Student: The target is the RNase NYN domain of human NEDD4-binding protein 1: LKHIVIDGSNVAITHGLKKFFSCRGIAIAVEYFWKLGNRNITVFVPQWRTRRDPNVTEQHFLTQLQELGILSLTPARMVFGERIASHDDRFLLHLADKTGGIIVTNDNFREFVNESVSWREIITKRLLQYTFVGDIFMVPDDPLGRSGPRLEE

The starting design is a 76-residue minibinder: SARRRYSEEDIEKVRRELERRLKEAEESGAGRAKLENIELELDIVEKALKDWRARGGRLSKPWYEDFNILYTFYIQ

Structure prediction before any mutation:
């Protein structure tokens, strides 16, 4: 099975309706891949999201992910919204490059497409888009056309 | 635009801190993803050091950006 690299910020903010960092949203996404039989999962969350913060909801899910051994805390700092996402994006891309993994995110990483051949390949072929309907995490059929990533390999 | 010029010792400080954290994580039985991340960060620092040496004491832009994030987080 492919390595699943979850963009924790993207998933948590999407589930939190762009108002909260919803740790439950991350847990739901992990459960989706877990039920498909995949245990090769890494969740990236910025280190500063582990601080006590009323905008981070259901933070106990981060502890559960850590106990499963699948949580990775990135060295990103809070600066301004888009810059924070850019810092996480670099480490997501580095990990996917190293492992051959798929990145679960709705980010298109446009600013990195010309940084290297390997990163361009990841951005064009190994991003897995998703949607939430309430607490249901869904991967739409053919999100990147016929060239989208395949989960069963 | 005020790109910091890092010395070899600056890069070595980050490498040593990450090596210390890796050893500590291994001894405490840390989970796979945490170990994976520290090893990823070490790989980034090792490649940055090679780029720094190849360029006569300067980091090229992609390596500078990665290293600058790690230096700021771990040293500053």
């Amino acid at each position: 099975l492919k390595h699943i690299v979850i963009d924790g910020s993207n998933v948590a903010i999407t589930h939190g309706l762009k108002k909260f960092f919803s740790c439950r949203g991350i847990a739901i996404a992990v459960e989706y891949f877990w039920k498909l039989g995949n245990r090769n999962i890494t969740v990236f969350v910025p280190q500063w999201r582990t601080r006590r913060d009323p905008n981070v909801t259901e933070q106990h899910f981060l502890t559960q992910l850590q106990e499963l051994g699948i949580l990775s805390l990135t060295p990103a700092r809070m600066v301004f919204g888009e810059r924070i996402a850019s810092h996480d994006d670099r480490f997501l891309l580095h990990l996917a490059d190293k492992t051959g993994g798929i990145i679960v995110t709705n980010d298109n990483f446009r600013e990195f497409v010309n940084e290297s051949v390997s990163w361009r390949e990841i951005i064009t072929k190994r991003l897995l888009q998703y949607t939430f309907v309430g607490d249901i995490f869904m991967v739409p059929d053919d999100p990147l056309g016929r060239s989208g990533p395949r989960l069963e390999e | 635009s005020a790109r910091r010029r890092y010395s070899e010792e600056d890069i070595e400080k980050v490498r040593r801190e990450l090596e210390r954290r890796l050893k500590e994580a291994e001894e405490s039985g840390a989970g796979r993803a945490k170990l994976e991340n520290i090893e990823l960060e070490l790989d980034i620092v090792e490649k940055a050091l090679k780029d720094w040496r190849a360029r006569g004491g300067r980091l090229s832009k992609p390596w500078y950006e990665d290293f600058n994030i790690l230096y700021t987080f771990y040293i500053q």

Where do they meet?

Tutor: All structures and outcomes here are predictions, and experiments might show something different. The binder uses its second and third helices. On helix 2, Arg32, Ala33, Glu36 and Asn37 hydrogen-bond to the target's strands and a neighbouring loop, while Leu40 and Ile44 lie against a target helix carrying Arg90, Phe91, His94 and Leu95. On binder helix 3, Asp66, Ile69 and Leu70 meet that same helix, and Thr72 and Phe73 reach the target loop bearing Pro75 and Arg77.

Student: Trial 1 makes D66F and F73Y in the binder. What happens?

Tutor: Binder Asp66 forms a salt bridge with target Arg90 and a hydrogen bond with target His94, while binder Phe73 rests on target Gln47 and Pro75. The pair is predicted to weaken binding, so the start remains the running best. The new tyrosine keeps the same partners, and binder Phe66 lies against target Arg90, Phe91, His94 and Trp119. That broader packing apparently cannot replace the polar bonds.

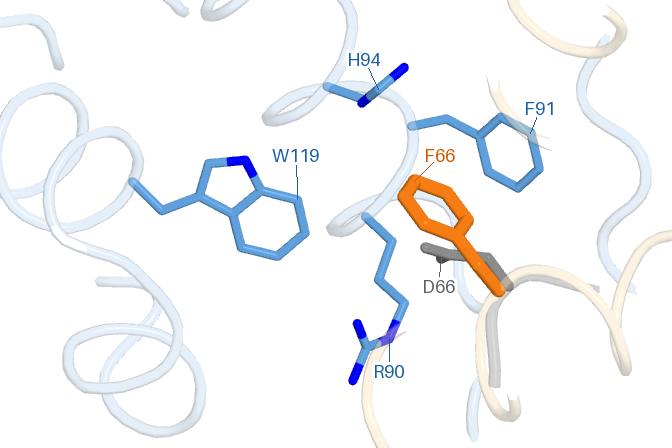
D66F, with the old side chain in gray, the new one in orange, and target Arg90, Phe91, His94 and Trp119 in blue. Here and below, any dashes link polar atoms that lie close in one sampled model; some don't hold up in repeat predictions, and the text doesn't count them.

Student: And D66L, in trial 2?

Tutor: This replaces the same aspartate, the partner of target Arg90 and His94, and gives a far poorer predicted binder. Leucine only leans on target Arg90. It branches like aspartate but offers neither charge nor hydrogen bonding, which likely explains the loss.

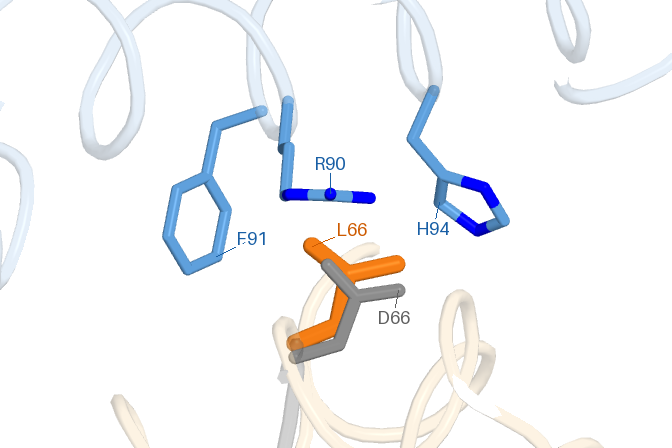
D66L beside target Arg90, Phe91 and His94.

Student: What about N37Q and I44Q, both on helix 2, in trial 3?

Tutor: Binder Asn37 hydrogen-bonds to target Ser72 and the backbone of Leu73, and binder Ile44 sits against target Phe91 and His94. Together the mutations are predicted to weaken binding greatly, and the binder can no longer be placed reliably. A longer amide may overshoot its partners, or a polar group may suit the aromatic patch badly, but the effects cannot be separated.

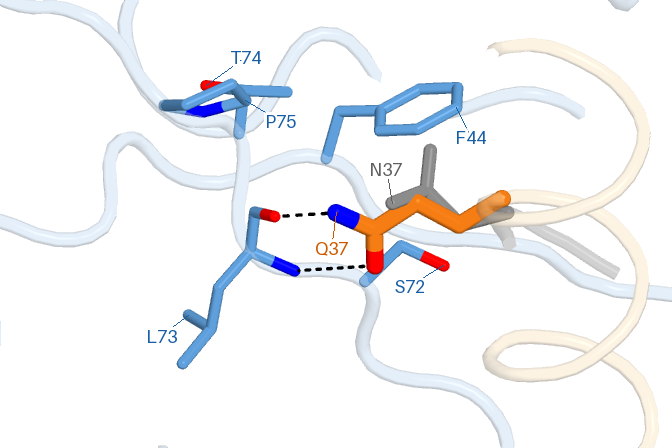
N37Q with target Phe44, Ser72, Leu73, Thr74 and Pro75.

Student: Trial 4 is E65A. What does that glutamate do?

Tutor: It sits on binder helix 3 and only grazes target Arg90. Even so, the variant is a far poorer predicted binder. Alanine settles against that arginine, and the contacts do not explain the drop. Negative charge near target Arg90 may help even without a salt bridge.

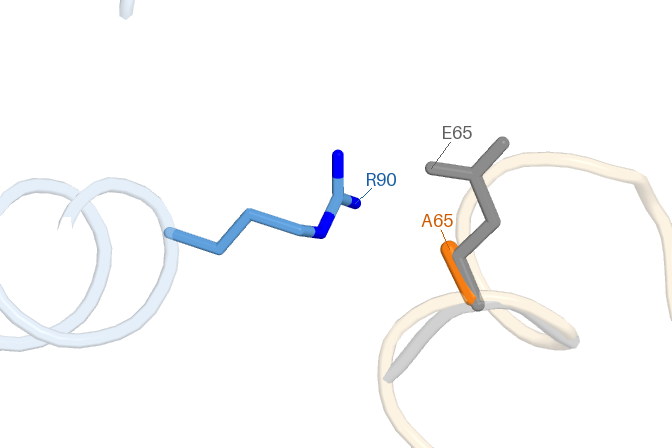
E65A next to target Arg90.

Student: How does D66N fare in trial 5?

Tutor: The aspartate bonded to target Arg90 and His94 becomes a neutral amide of nearly the same shape. This is predicted to weaken binding sharply, leaving the binder's position uncertain. The carboxylate itself seems to matter, beyond size or general polarity.

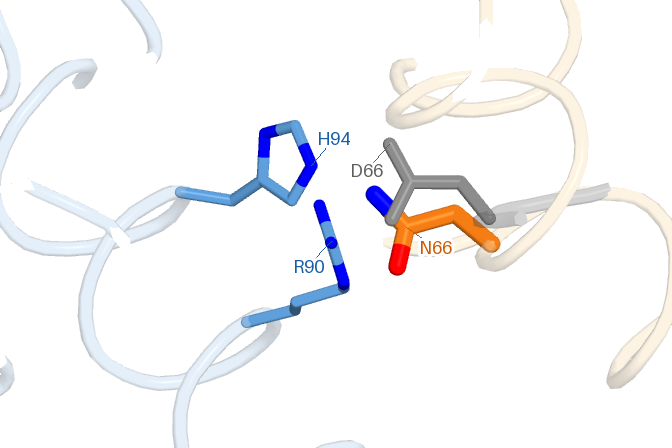
D66N with target Arg90 and His94.

Student: Trial 6 pairs S7T with K34V. Where are they?

Tutor: Binder Ser7 is in a loop with no lasting target contact, and Lys34, on helix 2, brushes target Leu71. The result is probably a poorer predicted binder. Contacts at both positions are unchanged and offer no explanation, though valine's branching generally suits helices poorly.

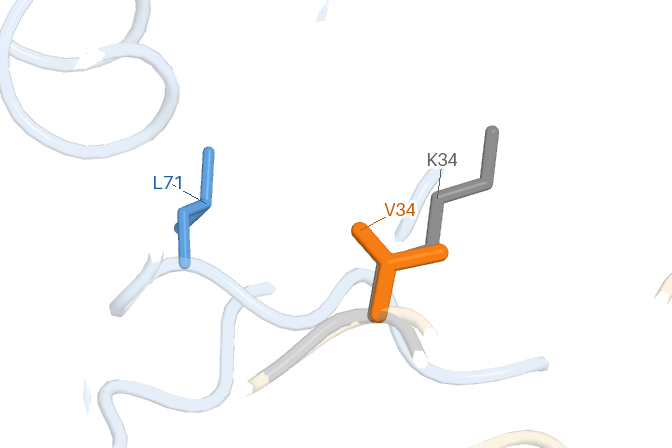
K34V near target Leu71.

Student: What comes of I44H with D66Y in trial 7?

Tutor: Binder Ile44 covers target Phe91 and His94, while binder Asp66 bonds to target Arg90 and His94. Replacing both makes a far poorer predicted binder, with no dependable docking arrangement. The new rings may crowd this patch, and losing the salt bridge could be enough by itself.

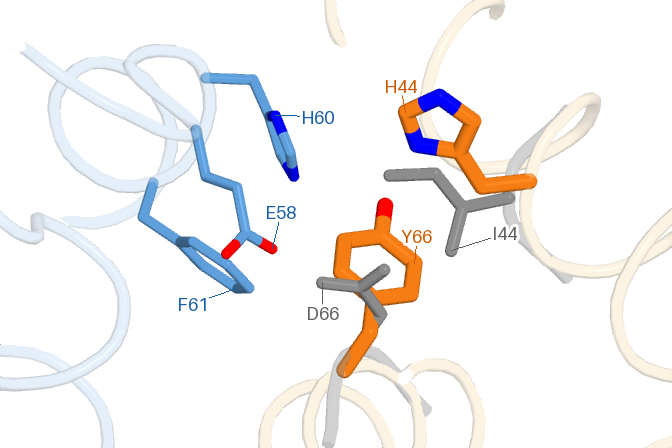
D66Y and I44H, with the old binder laid onto the new pose and target Glu58, His60 and Phe61 drawn.

Student: Trial 8 takes D66F alone. How does it compare?

Tutor: Again the aspartate's bonds to target Arg90 and His94 are removed, and this is predicted to weaken binding greatly. The ring meets target Arg90, Phe91, His94 and Trp119 as before, while binder Arg32 loses its backbone bond to target Gly69 and binder Phe73 leaves target Gln47. The milder loss in trial 1 suggests that F73Y softens the damage in this background.

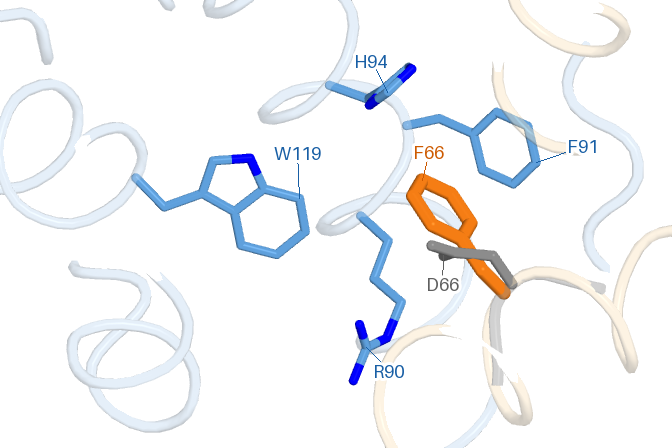
D66F among target Arg90, Phe91, His94 and Trp119.

Student: And R32T with D66W, in trial 9?

Tutor: Binder Arg32 hydrogen-bonds to target Thr42 and the backbones of Ile41 and Gly69, and binder Asp66 holds target Arg90 and His94. The variant is a much poorer predicted binder and finds no trustworthy placement. Threonine lacks arginine's reach, but its share is unclear because the aspartate goes too. The start is still the running best.

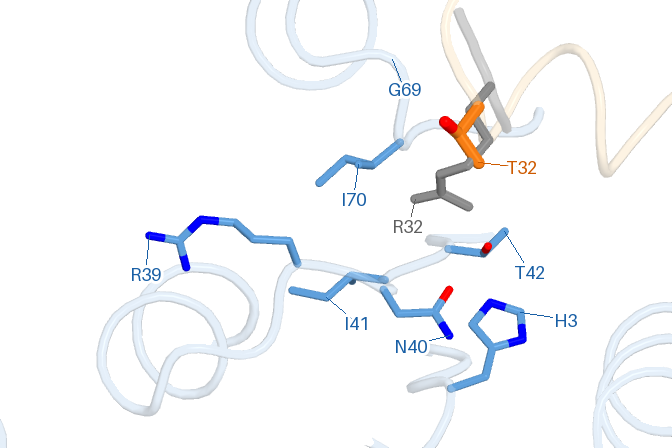
R32T with target residues including Ile41, Thr42 and Gly69.

Student: Trial 10 brings R21A and E41Q. What do they change?

Tutor: Binder Arg21, on helix 1, has no stable target contact, and Glu41, on helix 2, skims target Pro75 and Phe91. The pair is predicted to strengthen binding slightly and enters the running best. Binder Gln41 now rests on target Pro75. A neutral amide may suit that nonpolar spot better than a charge, although neither mutation is tested alone.

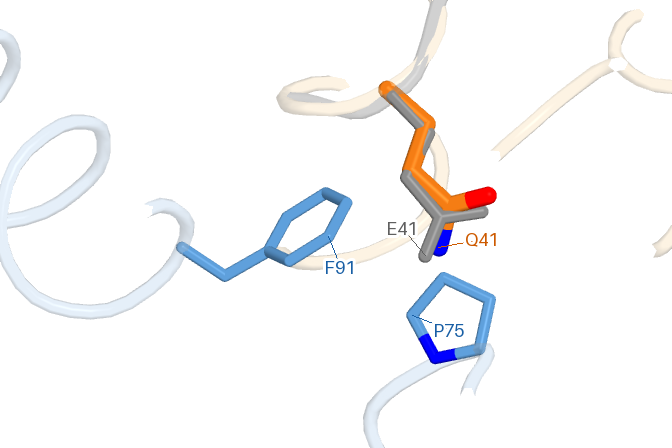
E41Q beside target Pro75 and Phe91.

Student: What happens when trial 11 adds K34E and E39R?

Tutor: Both reverse charges on binder helix 2, where Lys34 lightly touches target Leu71 and Glu39 just reaches target Lys98. This gives a better predicted binder, and both are carried forward. The new residues make the same faint contacts, so these do not explain the gain. A changed charge balance along the helix is one possibility.

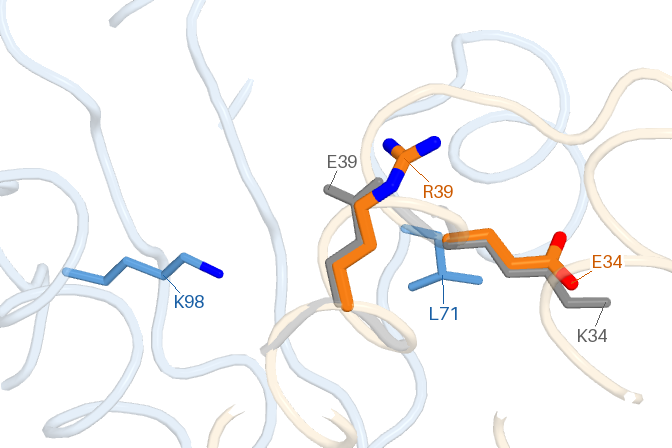
K34E and E39R with target Leu71 and Lys98.

Student: How about I44N and T72W in trial 12?

Tutor: Binder Ile44 lies on target Phe91 and His94, while binder Thr72 only grazes target Arg77 in the running best. The combination is predicted to weaken binding severely, and no clear binding mode emerges. Every polar replacement for Ile44 has accompanied a large loss, suggesting a need for hydrophobic packing, but each comes with another mutation.

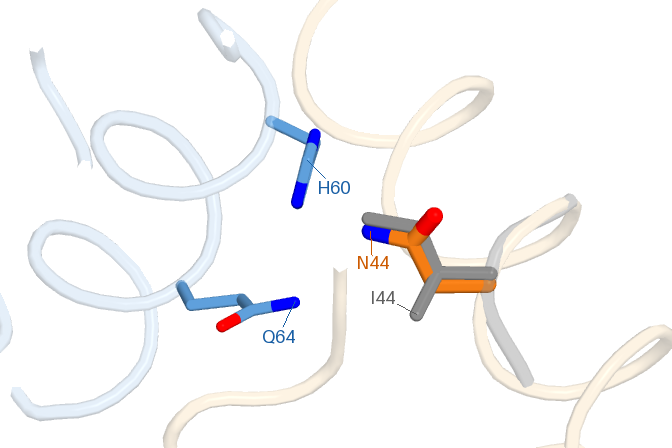
I44N, with the old binder laid onto the new pose and target His60 and Gln64 drawn.

Student: Trial 13 is E36T. What is at that position?

Tutor: Binder Glu36, on helix 2, hydrogen-bonds to target Thr42 and lies against target Leu95. Threonine makes a poorer predicted binder. It hardly reaches the leucine and drops the bond to target Thr42, as does binder Arg32. Glutamate's length probably supports this small polar network.

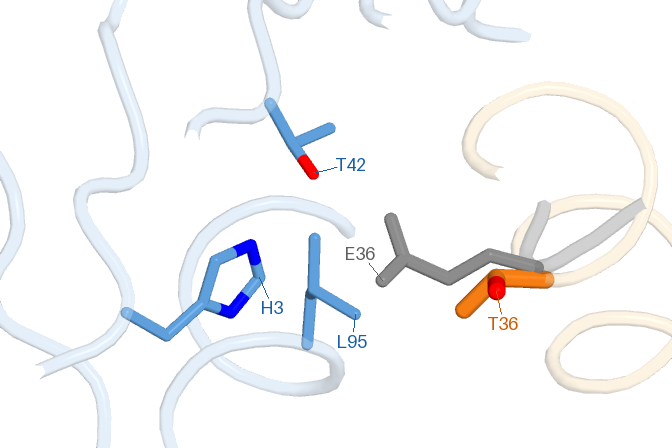
E36T with target His3, Thr42 and Leu95.

Student: And K13R with T72N, in trial 14?

Tutor: Binder Lys13, on helix 1, makes no persistent target contact, and Thr72 brushes target Arg77. Predicted binding is about unchanged, so the running best stays. The new arginine also finds no steady partner. Binder Asn72 gains a backbone hydrogen bond with target Arg77 as binder Phe73 loses its own, perhaps an even trade.

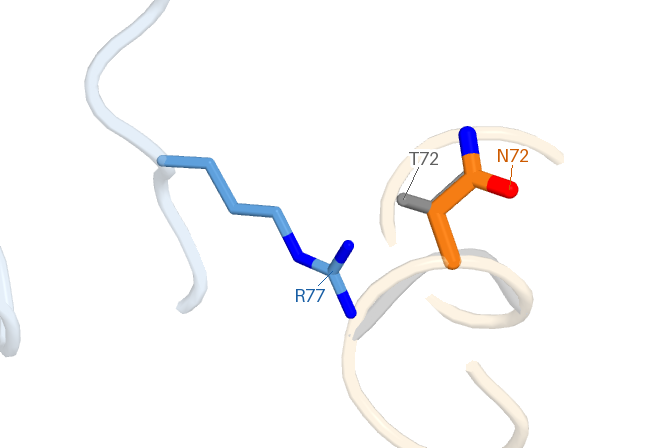
T72N beside target Arg77.

Student: What do R32N and I69S do in trial 15?

Tutor: Binder Arg32 bonds to target Thr42 and the Ile41 backbone, and binder Ile69 nestles against target His87 and Phe91. The pair is predicted to weaken binding. The asparagine merely skims target Gly69, while the serine hydrogen-bonds to target His87 but leaves Phe91. That new bond seems too little to offset the lost reach and packing, though either mutation could be responsible.

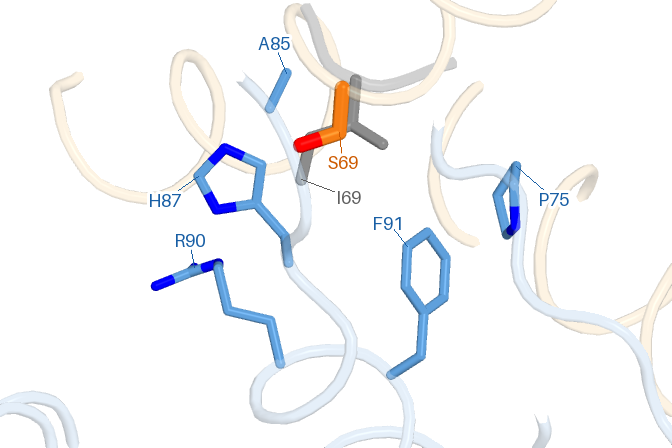
I69S with target Pro75, Ala85, His87, Arg90 and Phe91.

Student: Trial 16 makes A48V. How does it fare?

Tutor: Binder Ala48, on helix 2, has no sustained contact with the target. Valine gives a slightly better predicted binder and is kept. It also stays off the target, but elsewhere binder Leu40, Trp63 and Glu65 settle against target Lys98, His94 and Arg90, respectively. The effect is presumably indirect, perhaps through how the binder's helices fit together.

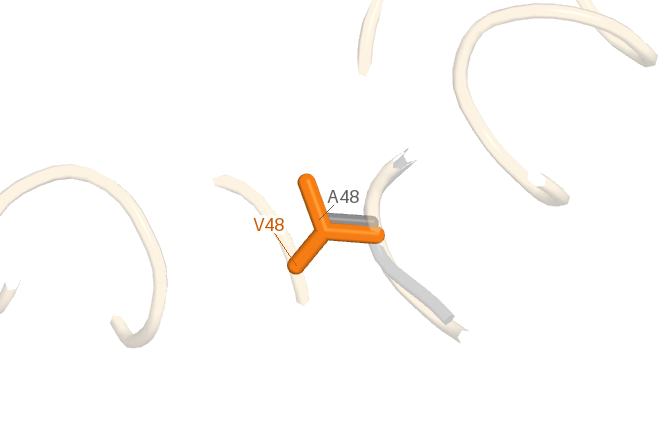
A48V, with no target residue close enough to be drawn.

Student: Which design is best overall?

Tutor: The one carrying R21A, K34E, E39R, E41Q and A48V. It is a far better predicted binder than the start, and its interface is modelled with confidence. Its sequence is: SARRRYSEEDIEKVRRELERALKEAEESGAGRAELENIRLQLDIVEKVLKDWRARGGRLSKPWYEDFNILYTFYIQ

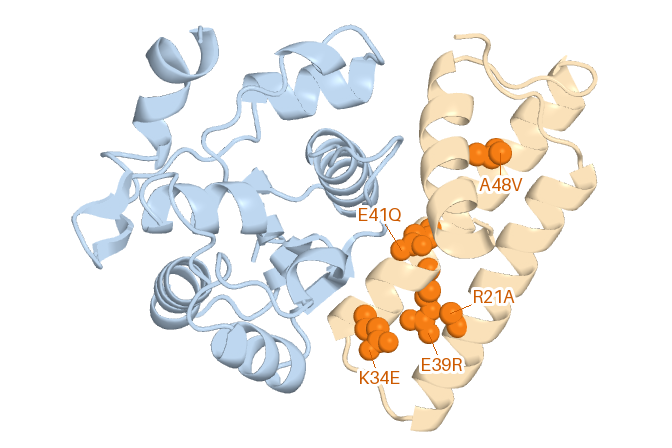
The whole final complex, with the target in pale blue, the binder in pale orange and side chains that differ from the start as orange spheres.

Student: So what does this target want from a binder?

Tutor: The predictions most clearly favor aspartate at binder position 66, facing target Arg90 and His94, with glutamate beside it at 65. Toward the target's strands, they favor the long Glu36 and, less certainly, the hydrogen bonds of binder Arg32 and Asn37. Around target Phe91, hydrophobic side chains such as binder Ile44 and Ile69 appear preferred, though that evidence comes from paired mutations. Binder Ala33, Leu40, Pro62 and Leu70 also line the interface but are never varied, and an aromatic ring at 73 covers target Gln47 and Pro75.

The predictions argue against trading binder Asp66 for bulk or a neutral amide, shortening Glu36 or Glu65, or making the hydrophobic contacts polar. They favor keeping that core and tuning its surroundings, here with Gln41 alongside Ala21, Glu34 alongside Arg39, and Val48 away from the target.